Editing a nanobody against the flavodoxin WrbA

The target was the multimeric flavodoxin WrbA from Pseudomonadota: MTTNMKTLLLVKHSKTGNTQQLCDAFIEGAERVSGVKVRVVEALQGGPEDLMNASALVIATPENFGTMSGAIKHFFDQTYYEVEALQLALPFQLIISAGNDGTGAEKALQRILTGYRYRQIGDTLLVKGEPQDSHLISARELGESMAAALELGII

The starting nanobody, numbered sequentially rather than by an antibody scheme, was: QVKLQQSGGGLVQPGGSLRLSCAASESVDSDDAMGWYRQAPGNQRELVATIGESGKTLYADSVKGRFTISRDNAKNTVYLQMNNLEPGDTAVYYCNLFQIWDGRFGPLYWGQGTQVTVSS

Computed backbone of the complex, before any changes:
């Protein structure tokens, strides 16, 4: 007898380590919930099947040149038309690491994911500068919270 | 503004039992969950058990089989029955209301906390 575990999908890109620190905390929190599968995908290695198998989506990116990383954009370029007709309606959240702003990446991602007809749950986790302990605690709580919400069926 | 009023807790010997309760000041939405977190000295707060409006439950692995969460929707109250308590269960236990709506997501409302001490 097999269980149909829901999948929390994290699609990430990190170049320097700030985004990676937030992702690591997020994963640690999500993995505290044993009834949910946490699937972590590097953006350049991801595809439409990852979205098809997901129950919720998290995008983690640095803000580069006022927008998301090129790897994250590539993931959308490869997946939109392949999943468009499926109307997956995934709940999603964003983790953004930025030097001094981050709102350009946030707005660009929100515009794309509105085009997917996905729904953002809560406020973006946007971190300016080097992540502090409070940011890592927030990322960990986000991961635990999204996994718990999936297990409980409330997202 | 939702308020969470906790009761229960205290000192108990290993193997003993305690029951915690938490009453919310108003009805919770069908998309909400209530539950318990705990924090031991020097540690980050951790999820213990949570229960959705539908009655579906989730437990931390460390308490599974020993703790039971239940909900009385008519009273807006959740209960945590803690059996076979171990010294590692010593912590401050916080009741929590978890919400999803309108730009907010997560464990947003907290009770005042109650000490549970398991010691011989």
């Amino acid at each position: 007898m097999t269980t149909n575990m829901k999948t929390l999908l994290l699609v990430k890109h990190s170049k320097t380590g700030n985004t990676q620190q937030l992702c690591d905390a997020f994963i640690e929190g999500a993995e505290r919930v044993s009834g949910v599968k946490v699937r972590v995908v590097e953006a350049l290695q991801g595809g439409p099947e990852d979205l098809m198998n997901a129950s919720a989506l998290v995008i983690a990116t640095p803000e580069n040149f006022g927008t998301m990383s090129g790897a994250i954009k590539h993931f959308f370029d490869q997946t939109y038309y392949e999943v468009e007709a499926l109307q997956l309606a995934l709940p999603f959240q964003l983790i953004i690491s930025a030097g001094n702003d981050g709102t350009g990446a946030e707005k660009a991602l929100q515009r794309i994911l509105t085009g997917y007809r996905y729904r953002q749950i809560g406020d973006t986790l946007l971190v300016k500068g080097e992540p502090q302990d409070s940011h890592l605690i927030s990322a960990r709580e986000l991961g635990e919270s999204m996994a718990a919400a999936l297990e409980l069926g409330i997202i | 503004q939702v308020k969470l009023q906790q009761s229960g807790g205290g000192l108990v010997q290993p193997g003993g039992s305690l029951r915690l309760s938490c009453a919310a000041s108003e009805s919770v939405d069908s998309d909400d969950a209530m539950g318990w977190y705990r924090q031991a000295p020097g540690n980050q707060r951790e999820l213990v058990a949570t229960i959705g409006e539908s009655g579906k439950t989730l437990y931390a692995d460390s308490v599974k089989g020993r703790f039971t969460i239940s909900r009385d929707n008519a009273k807006n109250t959740v209960y945590l029955q803690m059996n076979n308590l171990e010294p590692g269960d010593t912590a401050v236990y916080y009741c929590n209301l978890f919400q999803i709506w309108d730009g907010r997501f997560g464990p947003l409302y907290w009770g005042q906390g109650t000490q549970v001490t398991v010691s011989s």

Every structure and binding outcome here was computed, not measured.

In round 1, with F105P, predicted affinity fell sharply. Phe105, in the binder's CDR3 loop, had nestled among target Ile121, Leu142, Ser145, Met146, Ala149 and Ile155. Proline probably could not fill that mostly hydrophobic patch, and the variant had no reliable pose.

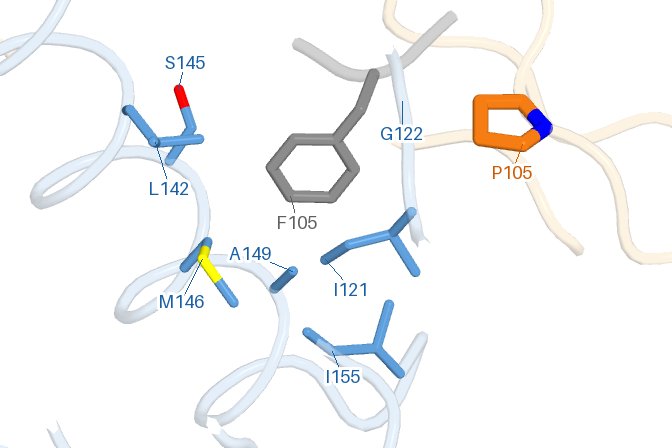
F105P overlaid on the earlier pose, with the old side chain gray, the new one orange and target residues, including Ile121, Met146 and Ile155, blue. Dashes in these pictures mark polar contacts in a single prediction; some don't hold up in repeat predictions, and the text doesn't count them.

In round 2, the model said T57V, L58F and F98Q greatly weakened the interface. The binder shifted. In CDR2, Val57 still only grazed target Leu152, while Phe58 traded target Ala148 for Val33. In CDR3, Phe98 had rested against target Ser145, Ala149 and Ile154, whereas polar Gln98 merely brushed Ser145.

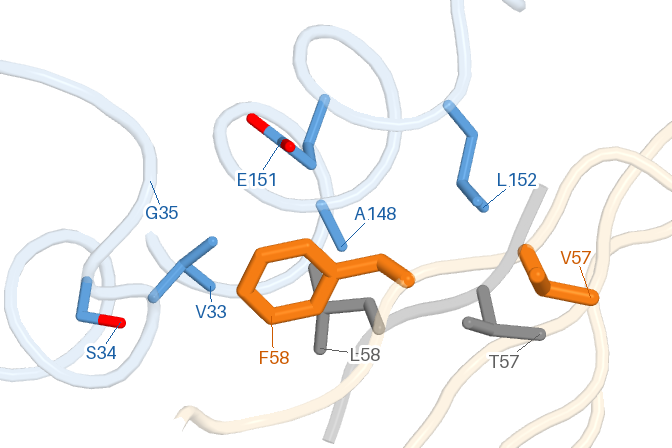
L58F and T57V beside target Val33, Ala148, Glu151 and Leu152.

In round 3, F98L alone pushed predicted binding far downward. Like glutamine, leucine lost target Ala149 and Ile154 and hardly reached Ser145. New hydrogen bonds elsewhere did not compensate, suggesting that this position needed the ring's size and shape as well as its greasiness.

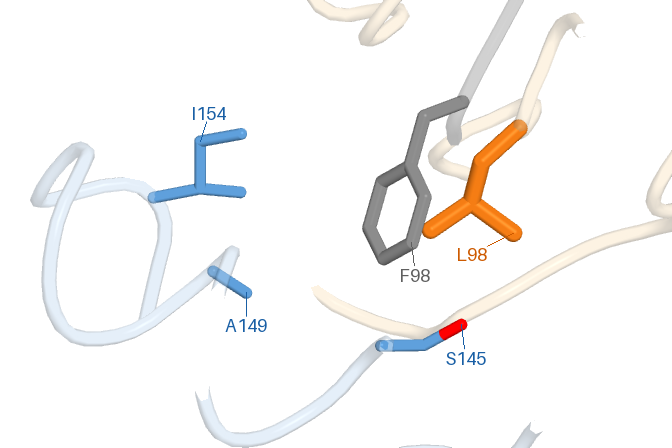
F98L beside target Ser145, Ala149 and Ile154.

With L58Y, G103N and R104W in round 4, modelled affinity dropped steeply. Binder Leu58 had contacted target Ala148 and Glu151, while CDR3's Gly103 and Arg104 skimmed target Gly122. All three edits added bulk, but without a trustworthy pose the cause stayed unclear.

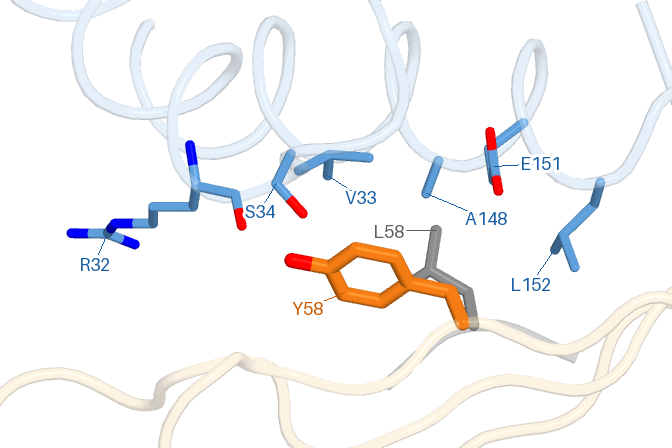
L58Y overlaid on the earlier pose, near target Val33, Ala148 and Glu151.

In round 5, the model said L58V strengthened the interface. Valine kept target Ala148 and Glu151 and added Leu152, and the binder's framework Gln44 gained a hydrogen bond to the backbone of target Ile137. The shorter, branched side chain seemingly fitted this helix better. This became the parent sequence.

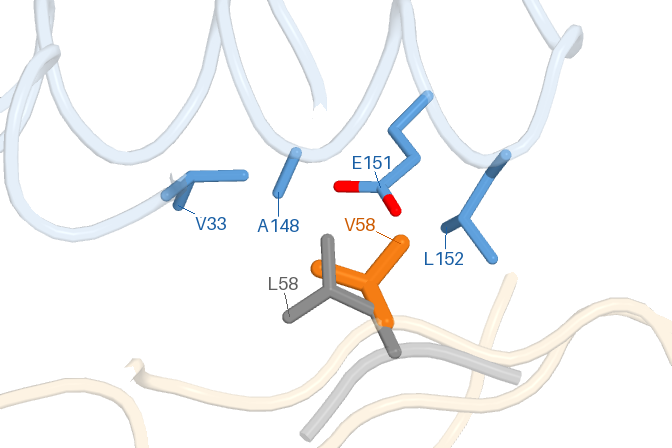
L58V beside target Ala148, Glu151 and Leu152.

In round 6, L108N pushed predicted binding downward. Neither side chain at this CDR3 position steadily touched the target, so the effect was presumably indirect. Binder Arg104 gained a salt bridge to target Asp123, but binder Gln44 and Val58 both lost contacts.

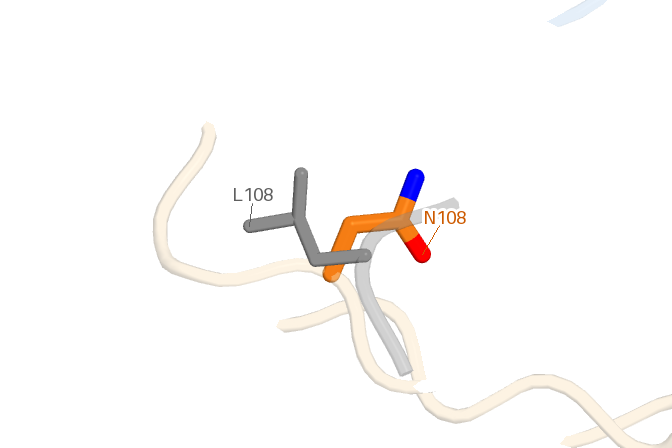
L108N, with no target residue close enough to draw.

With P107G in round 7, computed affinity fell a long way. CDR3's Pro107 had leaned on target Glu141, while glycine made no lasting contact, and the binder also lost hydrogen bonds to target Ile137 and Ser34. Proline's ring may have both supplied contact and braced the loop.

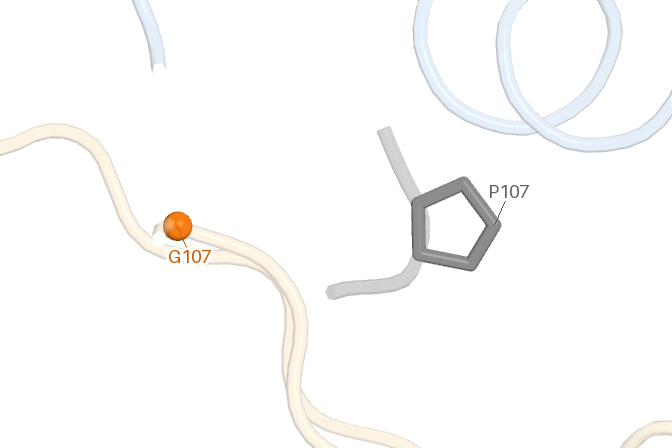
P107G, with the old binder overlaid on the new pose and no target residue near enough to draw.

In round 8, the model said G103L weakened the interface severely. Glycine had lightly touched target Gly122 and Asp123, and leucine only grazed Gly122. Binder Phe98 also lost target Ala149, and binder Pro107 lost target Glu141, hinting that a side chain here disturbed CDR3.

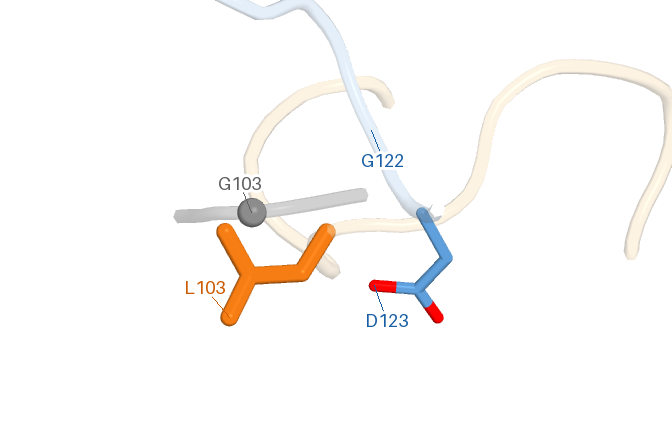
G103L beside target Gly122 and Asp123.

In round 9, A33V, Y59W and P107V drove predicted binding sharply downward. CDR1's Val33 lost alanine's faint touch on target Leu152, CDR2's position 59 still had no steady contact, and Val107 let go of target Glu141. The binder shifted too. Losing the proline was a plausible cause, though not isolated here.

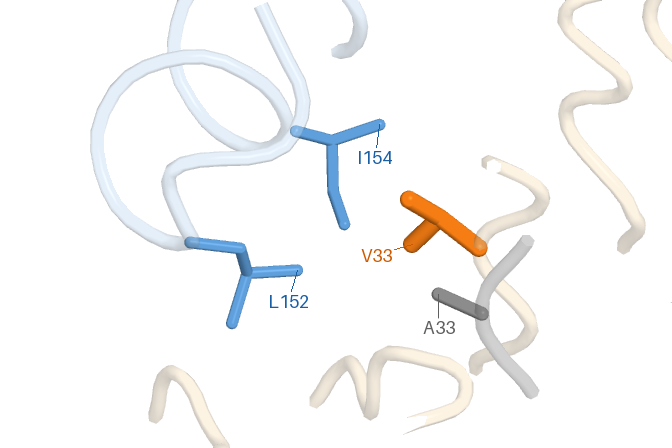
A33V beside target Leu152 and Ile154.

With G52P, Y59T and I100A in round 10, predicted affinity stayed about where it was. CDR3's Ala100 held target Ile154 but lost Ile155, while CDR2's Pro52 settled against target Leu152 and Ile154, where glycine had scarcely reached Leu152. Binder Thr59 made no steady contact, and binder Trp101 gained target Pro91 and Arg119. Gains and losses may have cancelled, and the parent sequence was kept.

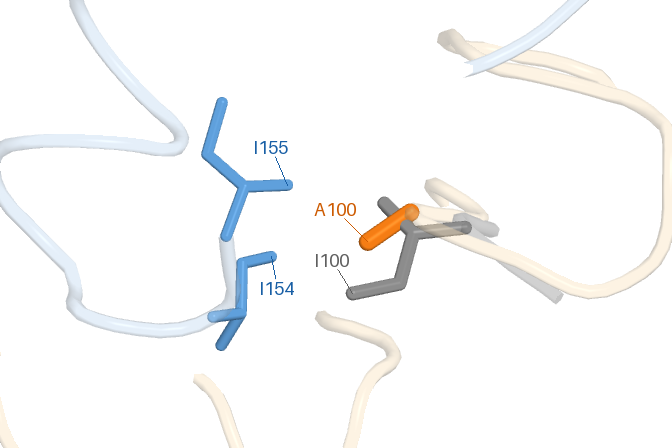
I100A beside target Ile154 and Ile155.

In round 11, the model said D29S left the interface essentially intact. Neither aspartate nor serine at this CDR1 position engaged the target steadily, which probably made the charge dispensable. The edit was not carried forward.

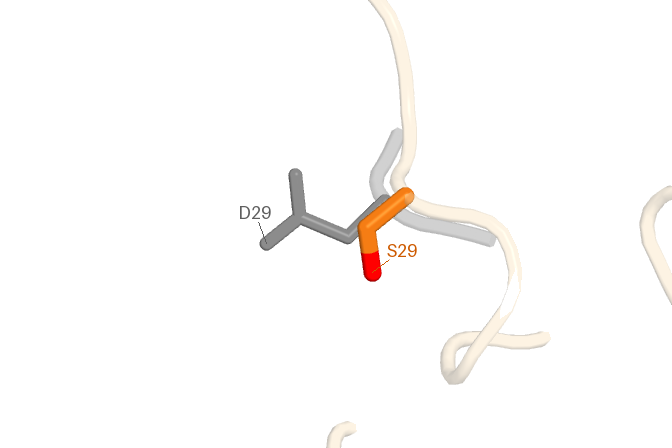
D29S, with no target residue close enough to draw.

In round 12, P107T pushed computed binding steeply downward. Like glycine and valine, threonine lost target Glu141, and binder Leu47 came away from target Glu144. A new salt bridge from binder Arg45 to Glu141 did not make up the difference, again suggesting that proline's shape mattered.

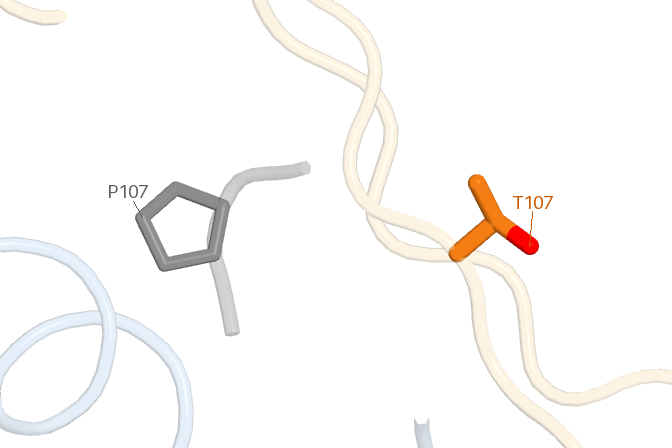
P107T, with the old binder overlaid on the new pose and no target residue near enough to draw.

With G52I, V58F and F105S in round 13, predicted affinity plunged. In a shifted pose, binder Ile52 reached target Ile154 and binder Phe58 added target Val33. Small, polar Ser105, however, abandoned the hydrophobic patch and only skimmed target Gly122 and Asp123. That echoed round 1, although the edits could not be separated.

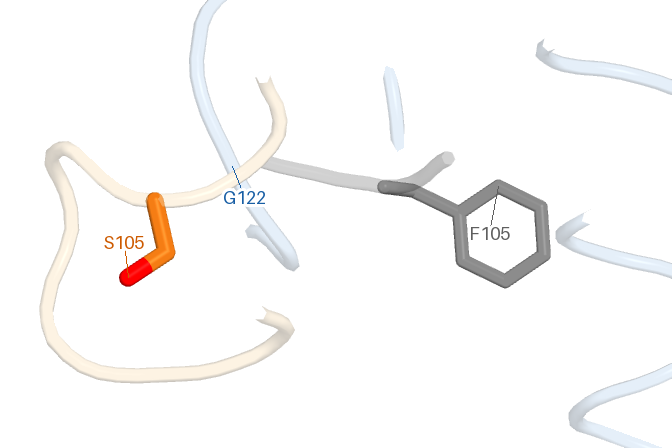
F105S near target Gly122, with the old binder overlaid on the new pose.

In round 14, the model said S30G, G52S and I100V strengthened the interface. Binder Ser52 turned glycine's faint touch on target Leu152 into real packing, and Val100 retained target Ile154 and Ile155. In CDR1, position 30 still made no steady contact, but neighbouring Asp31 gained target Ile154. No single edit could take the credit, and all three entered the parent sequence.

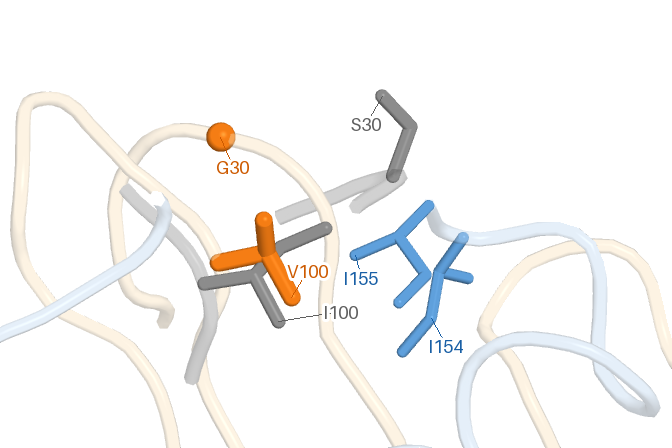
I100V and S30G, with target Ile154 and Ile155.

In round 15, D31P, F98L and P107G sent predicted binding far downward. The replaced residues had together covered target Glu141, Ser145, Ala149 and Ile154, and no dependable pose emerged. F98L and P107G had each been costly alone, so the role of D31P remained unknown.

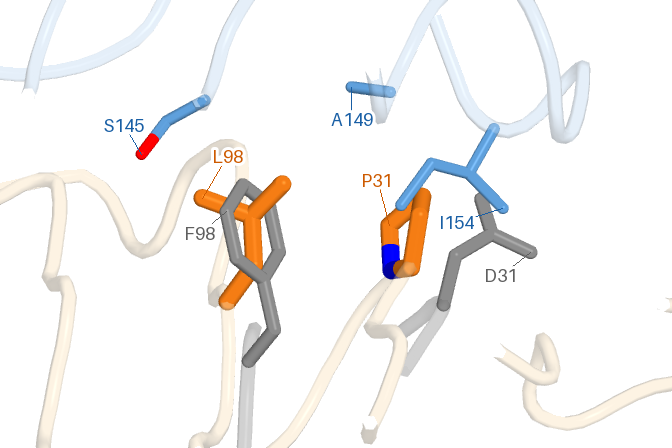
F98L and D31P, with target Ser145, Ala149 and Ile154.

The best design came from round 14 and carried S30G, G52S, L58V and I100V. It had a confidently modelled interface and far better predicted binding than the start: QVKLQQSGGGLVQPGGSLRLSCAASESVDGDDAMGWYRQAPGNQRELVATISESGKTVYADSVKGRFTISRDNAKNTVYLQMNNLEPGDTAVYYCNLFQVWDGRFGPLYWGQGTQVTVSS

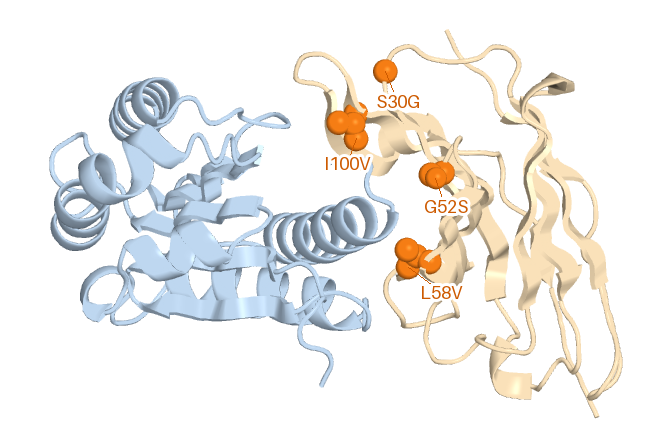
The final complex, with the target pale blue, the binder pale orange and side chains that differ from the start as orange spheres.

Overall, the predictions favored hydrophobic cover over the target's C-terminal helix and tail. The binder's CDR3 supplied the core: aromatic Phe105 against target Ile121, Met146, Ala149 and Ile155, aromatic Phe98 against target Ser145, Ala149 and Ile154, and rigid Pro107 against target Glu141.

Around that core they favored compact binder side chains: Val58 on target Glu151 and Leu152 and, as part of a combination, Ser52 on target Leu152 and Val100 on target Ile154 and Ile155. Polar framework residues completed the modelled interface, with Gln44 and Arg45 pairing with target Arg140 and Glu141, and Asp61 and Lys64 with target Ser34. The predictions argued against replacing either phenylalanine or the proline, adding bulk at binder Gly103, or swapping binder Leu108 for asparagine, even when new polar contacts appeared elsewhere.